The target is 50S ribosomal protein L18e from a Nitrososphaeria archaeon.

Target sequence: MQSGVRKMRRKMEKYRHLIRTVSRLSKEENFWEVIANNLQTPRRRRRVVNLYELNRLTSPNDRVIVLGKLLGTGVLKHPLTIVAFDFSSKSYQKVKSIGGTPIFLEDFIKTKPSISGFKIIG

Starting nanobody, numbered sequentially along the chain: QVQLVESGGGLVQAGGSLRLSCAASGSTFSIDTMGWYRQAPGKERELVAAISIEIGGTYYADSVKGRFTISRDNAKNTVYLQMNSLKPEDTAVYYCAADLKYTAKRYWGQGTQVTVSS

Co-folded model of the target and the binder:
Amino acid sequence: MQSGVRKMRRKMEKYRHLIRTVSRLSKEENFWEVIANNLQTPRRRRRVVNLYELNRLTSPNDRVIVLGKLLGTGVLKHPLTIVAFDFSSKSYQKVKSIGGTPIFLEDFIKTKPSISGFKIIG
Amino acid sequence: QVQLVESGGGLVQAGGSLRLSCAASGSTFSIDTMGWYRQAPGKERELVAAISIEIGGTYYADSVKGRFTISRDNAKNTVYLQMNSLKPEDTAVYYCAADLKYTAKRYWGQGTQVTVSS
């Protein structure tokens, strides 16, 4: 019980840091503003993105940003470059098993990346 | 940061085989996925095959399934594309690509020409 509360607090602190970083980037590009707004909205937990939905909305080798946690339900039949706030263990492995590249948003922003050509999902 | 060098292209008769190689150098620890793309004159570059470096998961385009096999030599940071039962429509410049673990950056080789004559 207390271990779970402590783990939740650390996750919330990491999340707040991510929001601050993305908000700073949004002053330079409108695209990051969309991401920052979705990081802060309570409704993002209502929209669960899974592999079935992702597979239907994408083509091989697409670059996508998932606004939330990617869950492993469904099948992904082609590789994608996927930036997500989080991945379930199953979704991460399934993306790799088809030759895709899963990337956590917190790692992605450290390299000051270009976001040209990305689709936003979620 | 990553350099890719392709080899193994050439001229071959329909029904023949070729084996392409792509050697990676530089920051190879950062590579998550390697793949082969091809581009015929007047067409868009298309993904042909891909392999996850960590777990070995593979992908093949429908047009090459059963004829092409992607593989990796872990010790040499090299990927291969074995191309069997080649058809004239396989004629293209073939490019090796590497996708990095933490960024959406993709590195490309210079390409190697494959020409399949009837």

All structures and outcomes here are a structural model's predictions, plausible but never measured.

## Step 1

Problem: Is Ala104Gly predicted to improve or worsen binding?

Solution: Neither; it looks neutral, so the starting design remains the parent, the best so far. This CDR3 position loses its contact with target Phe118 but keeps its backbone hydrogen bond to target Arg63. The methyl group seems dispensable.

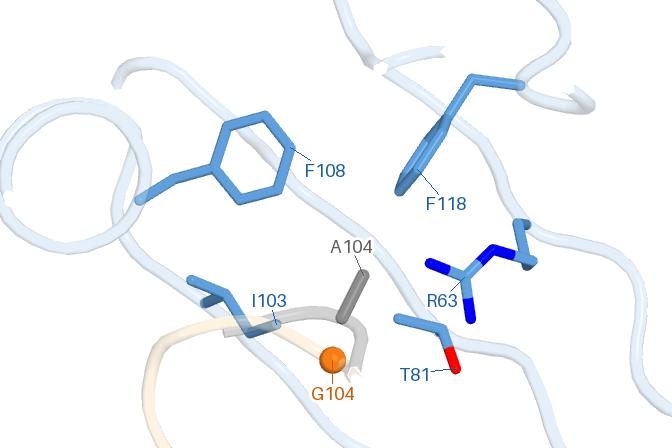
Ala104Gly near target Arg63 and Phe118, with the old side chain gray, the new orange and target residues blue. Here and below, any dashes link polar atoms that lie close in one sampled model; only those that persist from model to model count as bonds in the text.

## Step 2

Problem: Is Thr33Gln+Gly57Thr+Lys101Trp+Ala104Leu worth synthesizing for tighter binding?

Solution: No, predicted binding is far worse, and the parent stays. In CDR1, Thr33 hydrogen-bonds to target Gly99, Gly100 and Thr101, while Gly57 (CDR2) and Lys101 (CDR3) only graze the target. The variant cannot be placed reliably. Every replacement is bulkier, so crowding is plausible.

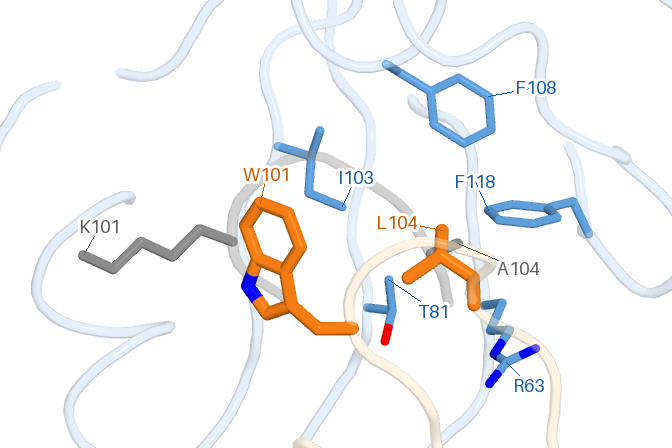
Ala104Leu and Lys101Trp near target Arg63, Ile103 and Phe118.

## Step 3

Problem: What is Thr33Ser expected to do to binding?

Solution: It enhances predicted binding and gives a new parent. Serine keeps the hydrogen bond to target Thr101 but lets go of target Gly99 and Gly100. Contacts alone do not explain the gain; perhaps a smaller hydroxyl side chain sits more easily against this loop.

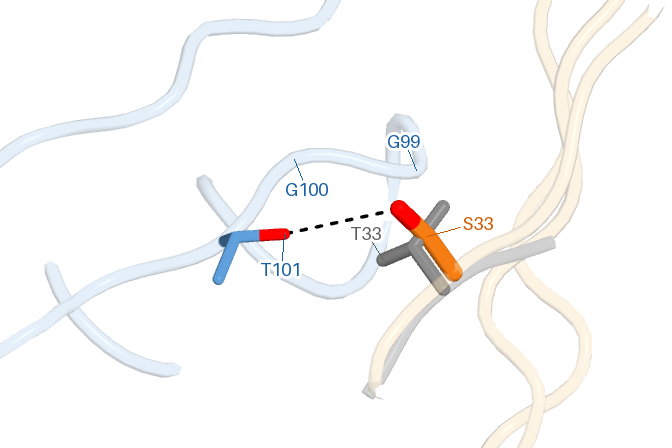
Thr33Ser beside target Gly99, Gly100 and Thr101.

## Step 4

Problem: Is Ser33Arg+Tyr59Met a favorable change?

Solution: No, it is predicted to be strongly unfavorable and is dropped. Arg33 reaches new hydrogen-bond partners, including target Asn61 and Thr81, but in CDR2, Met59 lacks the tyrosine's contacts with target Lys77 and Ile98. The binder shifts, and its framework Leu47 leaves target Pro79. Added hydrogen bonds apparently cannot offset the lost packing.

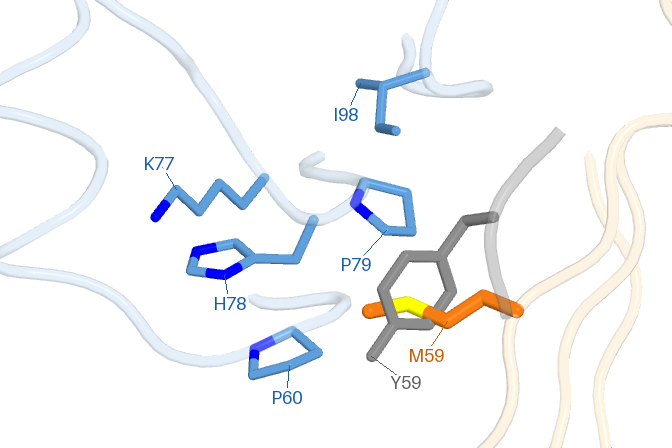
Tyr59Met among target Pro60, Lys77, His78, Pro79 and Ile98.

## Step 5

Problem: How is binding affected by Thr103Ser+Ala104Pro?

Solution: Very negatively in the model, so the parent stands. In CDR3, Ser103 only brushes target Thr111, where threonine rested, while Pro104 keeps alanine's contacts with target Phe108 and Phe118. These modest changes hardly explain the drop, though proline may constrain the loop awkwardly.

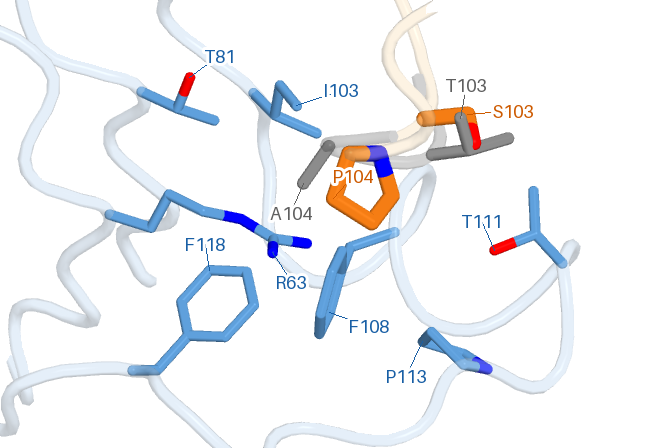
Ala104Pro and Thr103Ser near target Phe108, Thr111 and Phe118.

## Step 6

Problem: Does Thr58Trp+Arg106Trp improve or worsen binding?

Solution: It greatly worsens predicted binding and is discarded. Thr58 (CDR2) lies at the edge of target Ser97 and Ile98, and Arg106 (CDR3) hydrogen-bonds to the backbone of target Asn61. No dependable arrangement emerges for the variant; either large ring might obstruct docking.

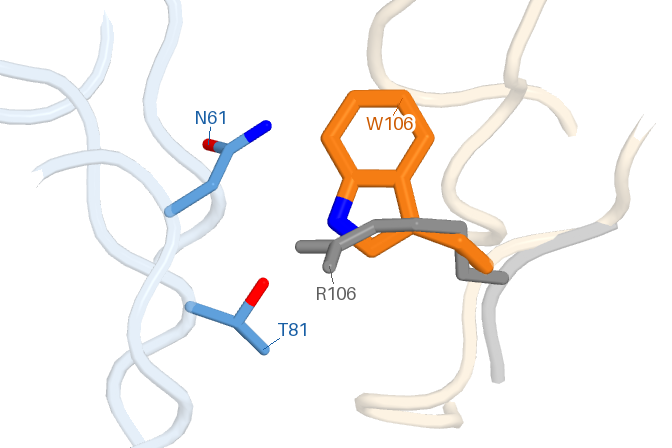
Arg106Trp near target Asn61 and Thr81, overlaid on the parent's pose.

## Step 7

Problem: Is Ser52Asn+Tyr102Leu+Thr103Ser+Ala104Gly worth making?

Solution: Likely yes; predicted binding improves, and this becomes the parent. In CDR2, Ser52 scarcely met the target, whereas Asn52 lies against target Lys96 and Gly99 and hydrogen-bonds to the Gly100 backbone, a natural partner for an amide.

In CDR3, Leu102 and Ser103 maintain contact with target Asp107 and Thr111, while Gly104 leaves the target's phenylalanines. Binder Thr58 and Asp99 gain hydrogen bonds to target Ser97 and Thr81, respectively. No single mutation can be credited.

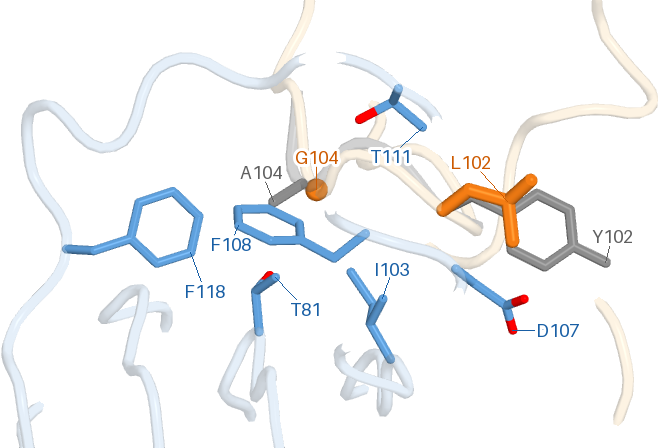
Ala104Gly and Tyr102Leu near target Asp107, Phe108 and Phe118.

## Step 8

Problem: What does Lys105Glu do to binding?

Solution: It leaves predicted binding about the same, and the parent is retained. This CDR3 lysine has no lasting target contact, and glutamate only skims target Arg63, forming no salt bridge. Binder Thr58 loses its backbone bond to target Ser97, apparently at little cost.

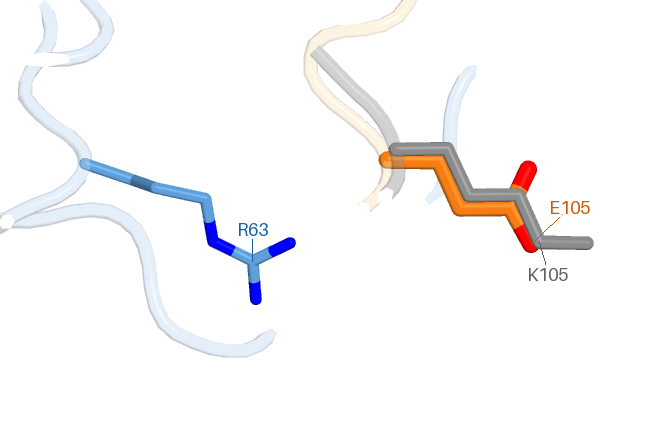
Lys105Glu near target Arg63.

## Step 9

Problem: Would Asn52Glu+Gly57Thr+Thr58Ile+Ser103Phe be favorable?

Solution: No, the prediction is very unfavorable, and the parent stays. The mutations replace the CDR2 residues facing target Lys96 through Gly100 and put a ring where Ser103 meets target Thr111. The model finds no convincing complex. Added bulk or the lost Asn52 amide could be responsible.

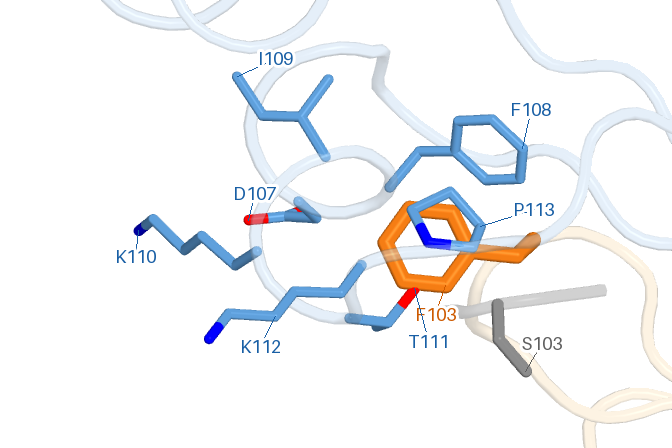
Ser103Phe near target Phe108 and Thr111, overlaid on the parent's pose.

## Step 10

Problem: How does binding respond to Ser103Arg?

Solution: Negatively, by prediction, so serine stays. Both side chains rest against target Thr111, leaving the loss unexplained by contacts. A long, charged residue may be a poor match for this helix surface.

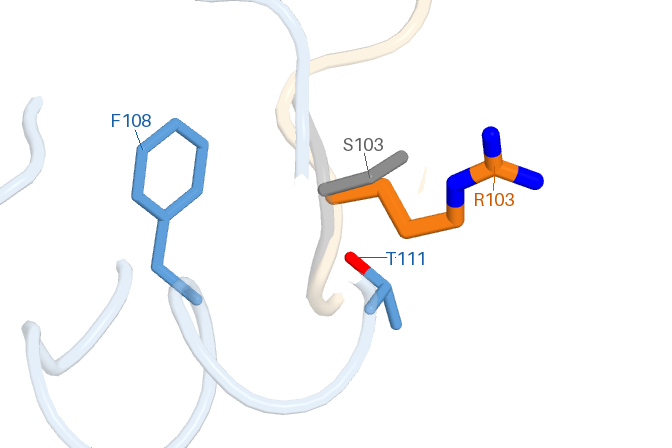
Ser103Arg beside target Phe108 and Thr111.

## Step 11

Problem: Does Asp99Phe+Ser103Asp strengthen or weaken binding?

Solution: It weakens modelled binding and is set aside. Asp103 still meets target Thr111, but Phe99 in CDR3 cannot supply aspartate's hydrogen bond to target Thr81. Binder Leu47 also leaves target Pro60 and Asn61. Both the lost bond and the new charge at 103 may matter.

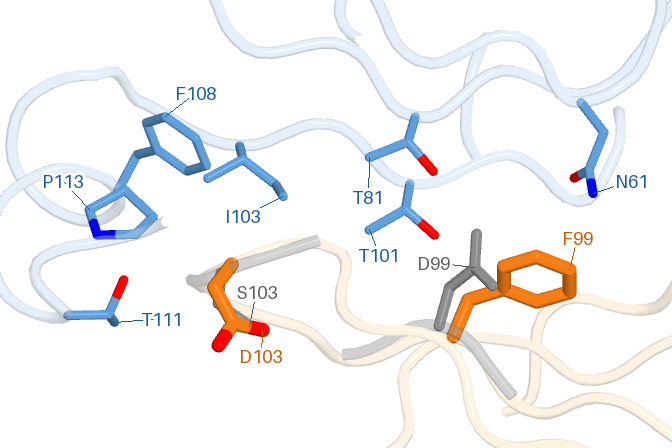
Ser103Asp and Asp99Phe near target Thr81 and Thr111.

## Step 12

Problem: Is Glu54Tyr+Tyr59Arg worth synthesizing?

Solution: No, it is expected to bind far worse, so the parent remains. In CDR2, Glu54 forms a salt bridge with target Lys96, and Tyr59 covers the largely nonpolar patch around target Pro79 and Ile98. The variant has no trustworthy placement, perhaps because it sacrifices both the charge pairing and the ring's packing.

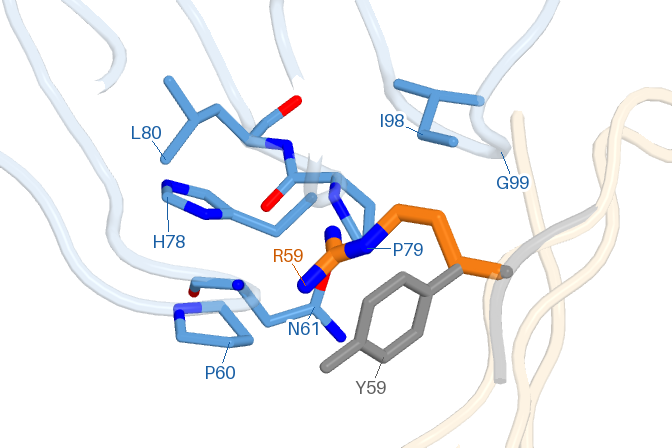
Tyr59Arg near target Pro60, Pro79 and Ile98, overlaid on the parent's pose.

## Step 13

Problem: What effect does Ile55Val+Leu102Tyr+Ser103Thr+Gly104Ala have on binding?

Solution: Little in the model, and the parent is kept. Val55 in CDR2 still touches target Lys96 but no longer Ser97. The restored CDR3 residues meet target Asp107, Thr111 and Phe118, while binder Asp99 loses its hydrogen bond. Since this undoes all of step 7 except Ser52Asn, that mutation probably drove the earlier gain, though Ile55Val clouds the comparison.

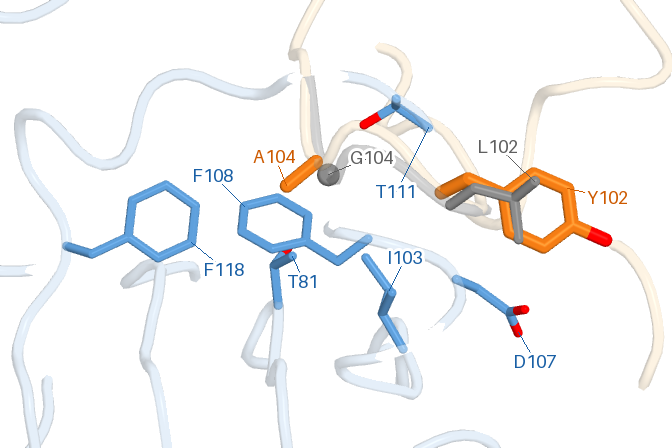
Leu102Tyr and Gly104Ala near target Asp107 and Phe118.

## Step 14

Problem: Is Lys101Pro+Gly104Pro a favorable change?

Solution: No, it is computed to be highly unfavorable and is not kept. Both CDR3 positions gain contacts, Pro101 with target Ile103 and Pro104 with target Arg63, Pro113 and Phe118. However, binder Asp99 and Ser103 lose hold of target Thr81 and Thr111. As in step 5, proline at 104 may distort the loop.

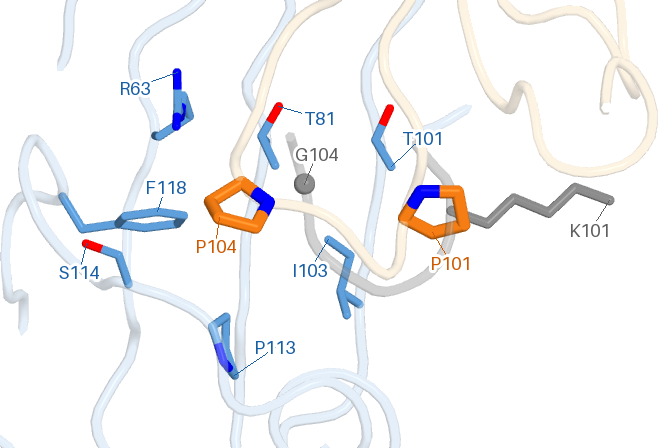
Gly104Pro and Lys101Pro near target Arg63, Ile103 and Phe118.

## Step 15

Problem: How is binding affected by Asp32Gly+Leu102Pro?

Solution: Positively, in the model, making this the parent. Gly32 in CDR1 gives up a salt bridge to target Lys96 and a hydrogen bond to target Thr101, but the backbone of binder Ser33 now bonds to that threonine. Binder Pro102 keeps leucine's contact with target Asp107 and adds Thr111. A more pliable CDR1 or a stiffened CDR3 could explain the gain.

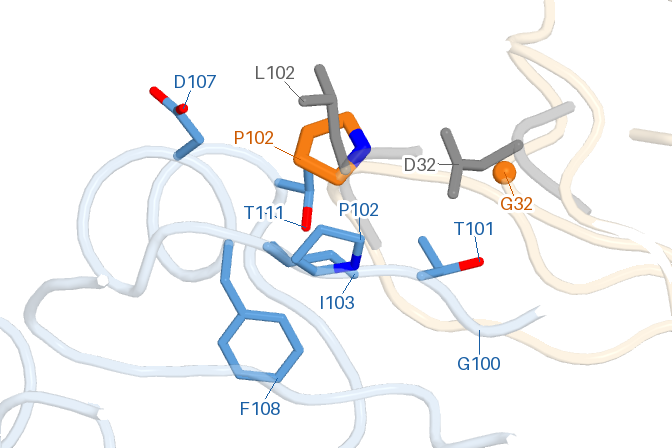
Leu102Pro and Asp32Gly near target Thr101, Asp107 and Thr111.

## Step 16

Problem: Does Lys101Met+Pro102Arg+Gly104Arg+Arg106Gln improve or worsen binding?

Solution: It sharply worsens predicted binding, and the parent stands. The binder docks differently, with these CDR3 positions abandoning target Asn61, Arg63, Thr101 and Thr111. Arg102 forms a salt bridge with target Glu106, but it and Arg104 approach target Lys14 and Arg20, respectively, where like charges may repel.

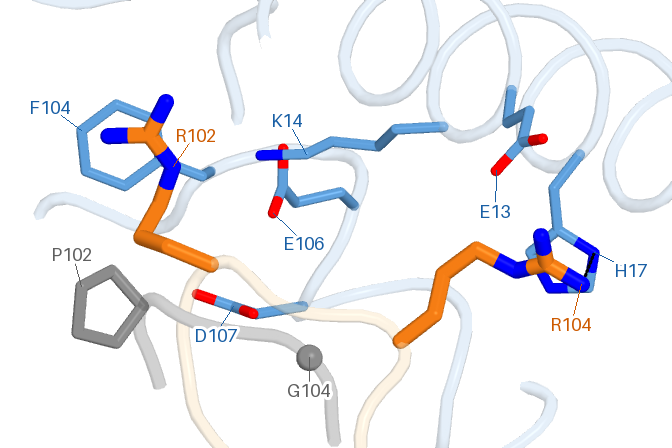
Pro102Arg and Gly104Arg near target Lys14, His17 and Glu106, with the parent laid onto the new pose.

## What the target wants

The best design comes from step 15 and carries Asp32Gly+Thr33Ser+Ser52Asn+Tyr102Pro+Thr103Ser+Ala104Gly. It is predicted to bind far better than the start, through a confidently modelled interface.

Final sequence: QVQLVESGGGLVQAGGSLRLSCAASGSTFSIGSMGWYRQAPGKERELVAAINIEIGGTYYADSVKGRFTISRDNAKNTVYLQMNSLKPEDTAVYYCAADLKPSGKRYWGQGTQVTVSS

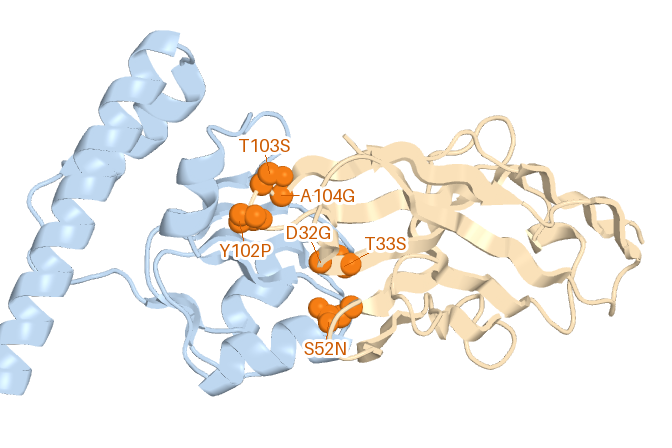
The final complex, target pale blue and binder pale orange, with side chains that differ from the start as orange spheres.

The predictions favor compact polar binder residues along target Gly99 to Thr101: serine at 33 and, probably, asparagine at 52. They also favor keeping acidic Glu54 opposite target Lys96, aromatic Tyr59 and nonpolar Leu47 around target Pro60 and Pro79, and Tyr37 and Arg106 hydrogen-bonded to target Asn61, although none of these is tested alone.

In the binder's CDR3, the model prefers a small, uncharged residue at 103 against target Thr111 and glycine or alanine at 104. Proline at 102 does well alongside glycine at 32, and 105 tolerates either charge. The predictions argue against bulk at 33, 57 or 58, bulk or charge at 103, and proline or large side chains at 104, with most of that evidence coming from combined mutations.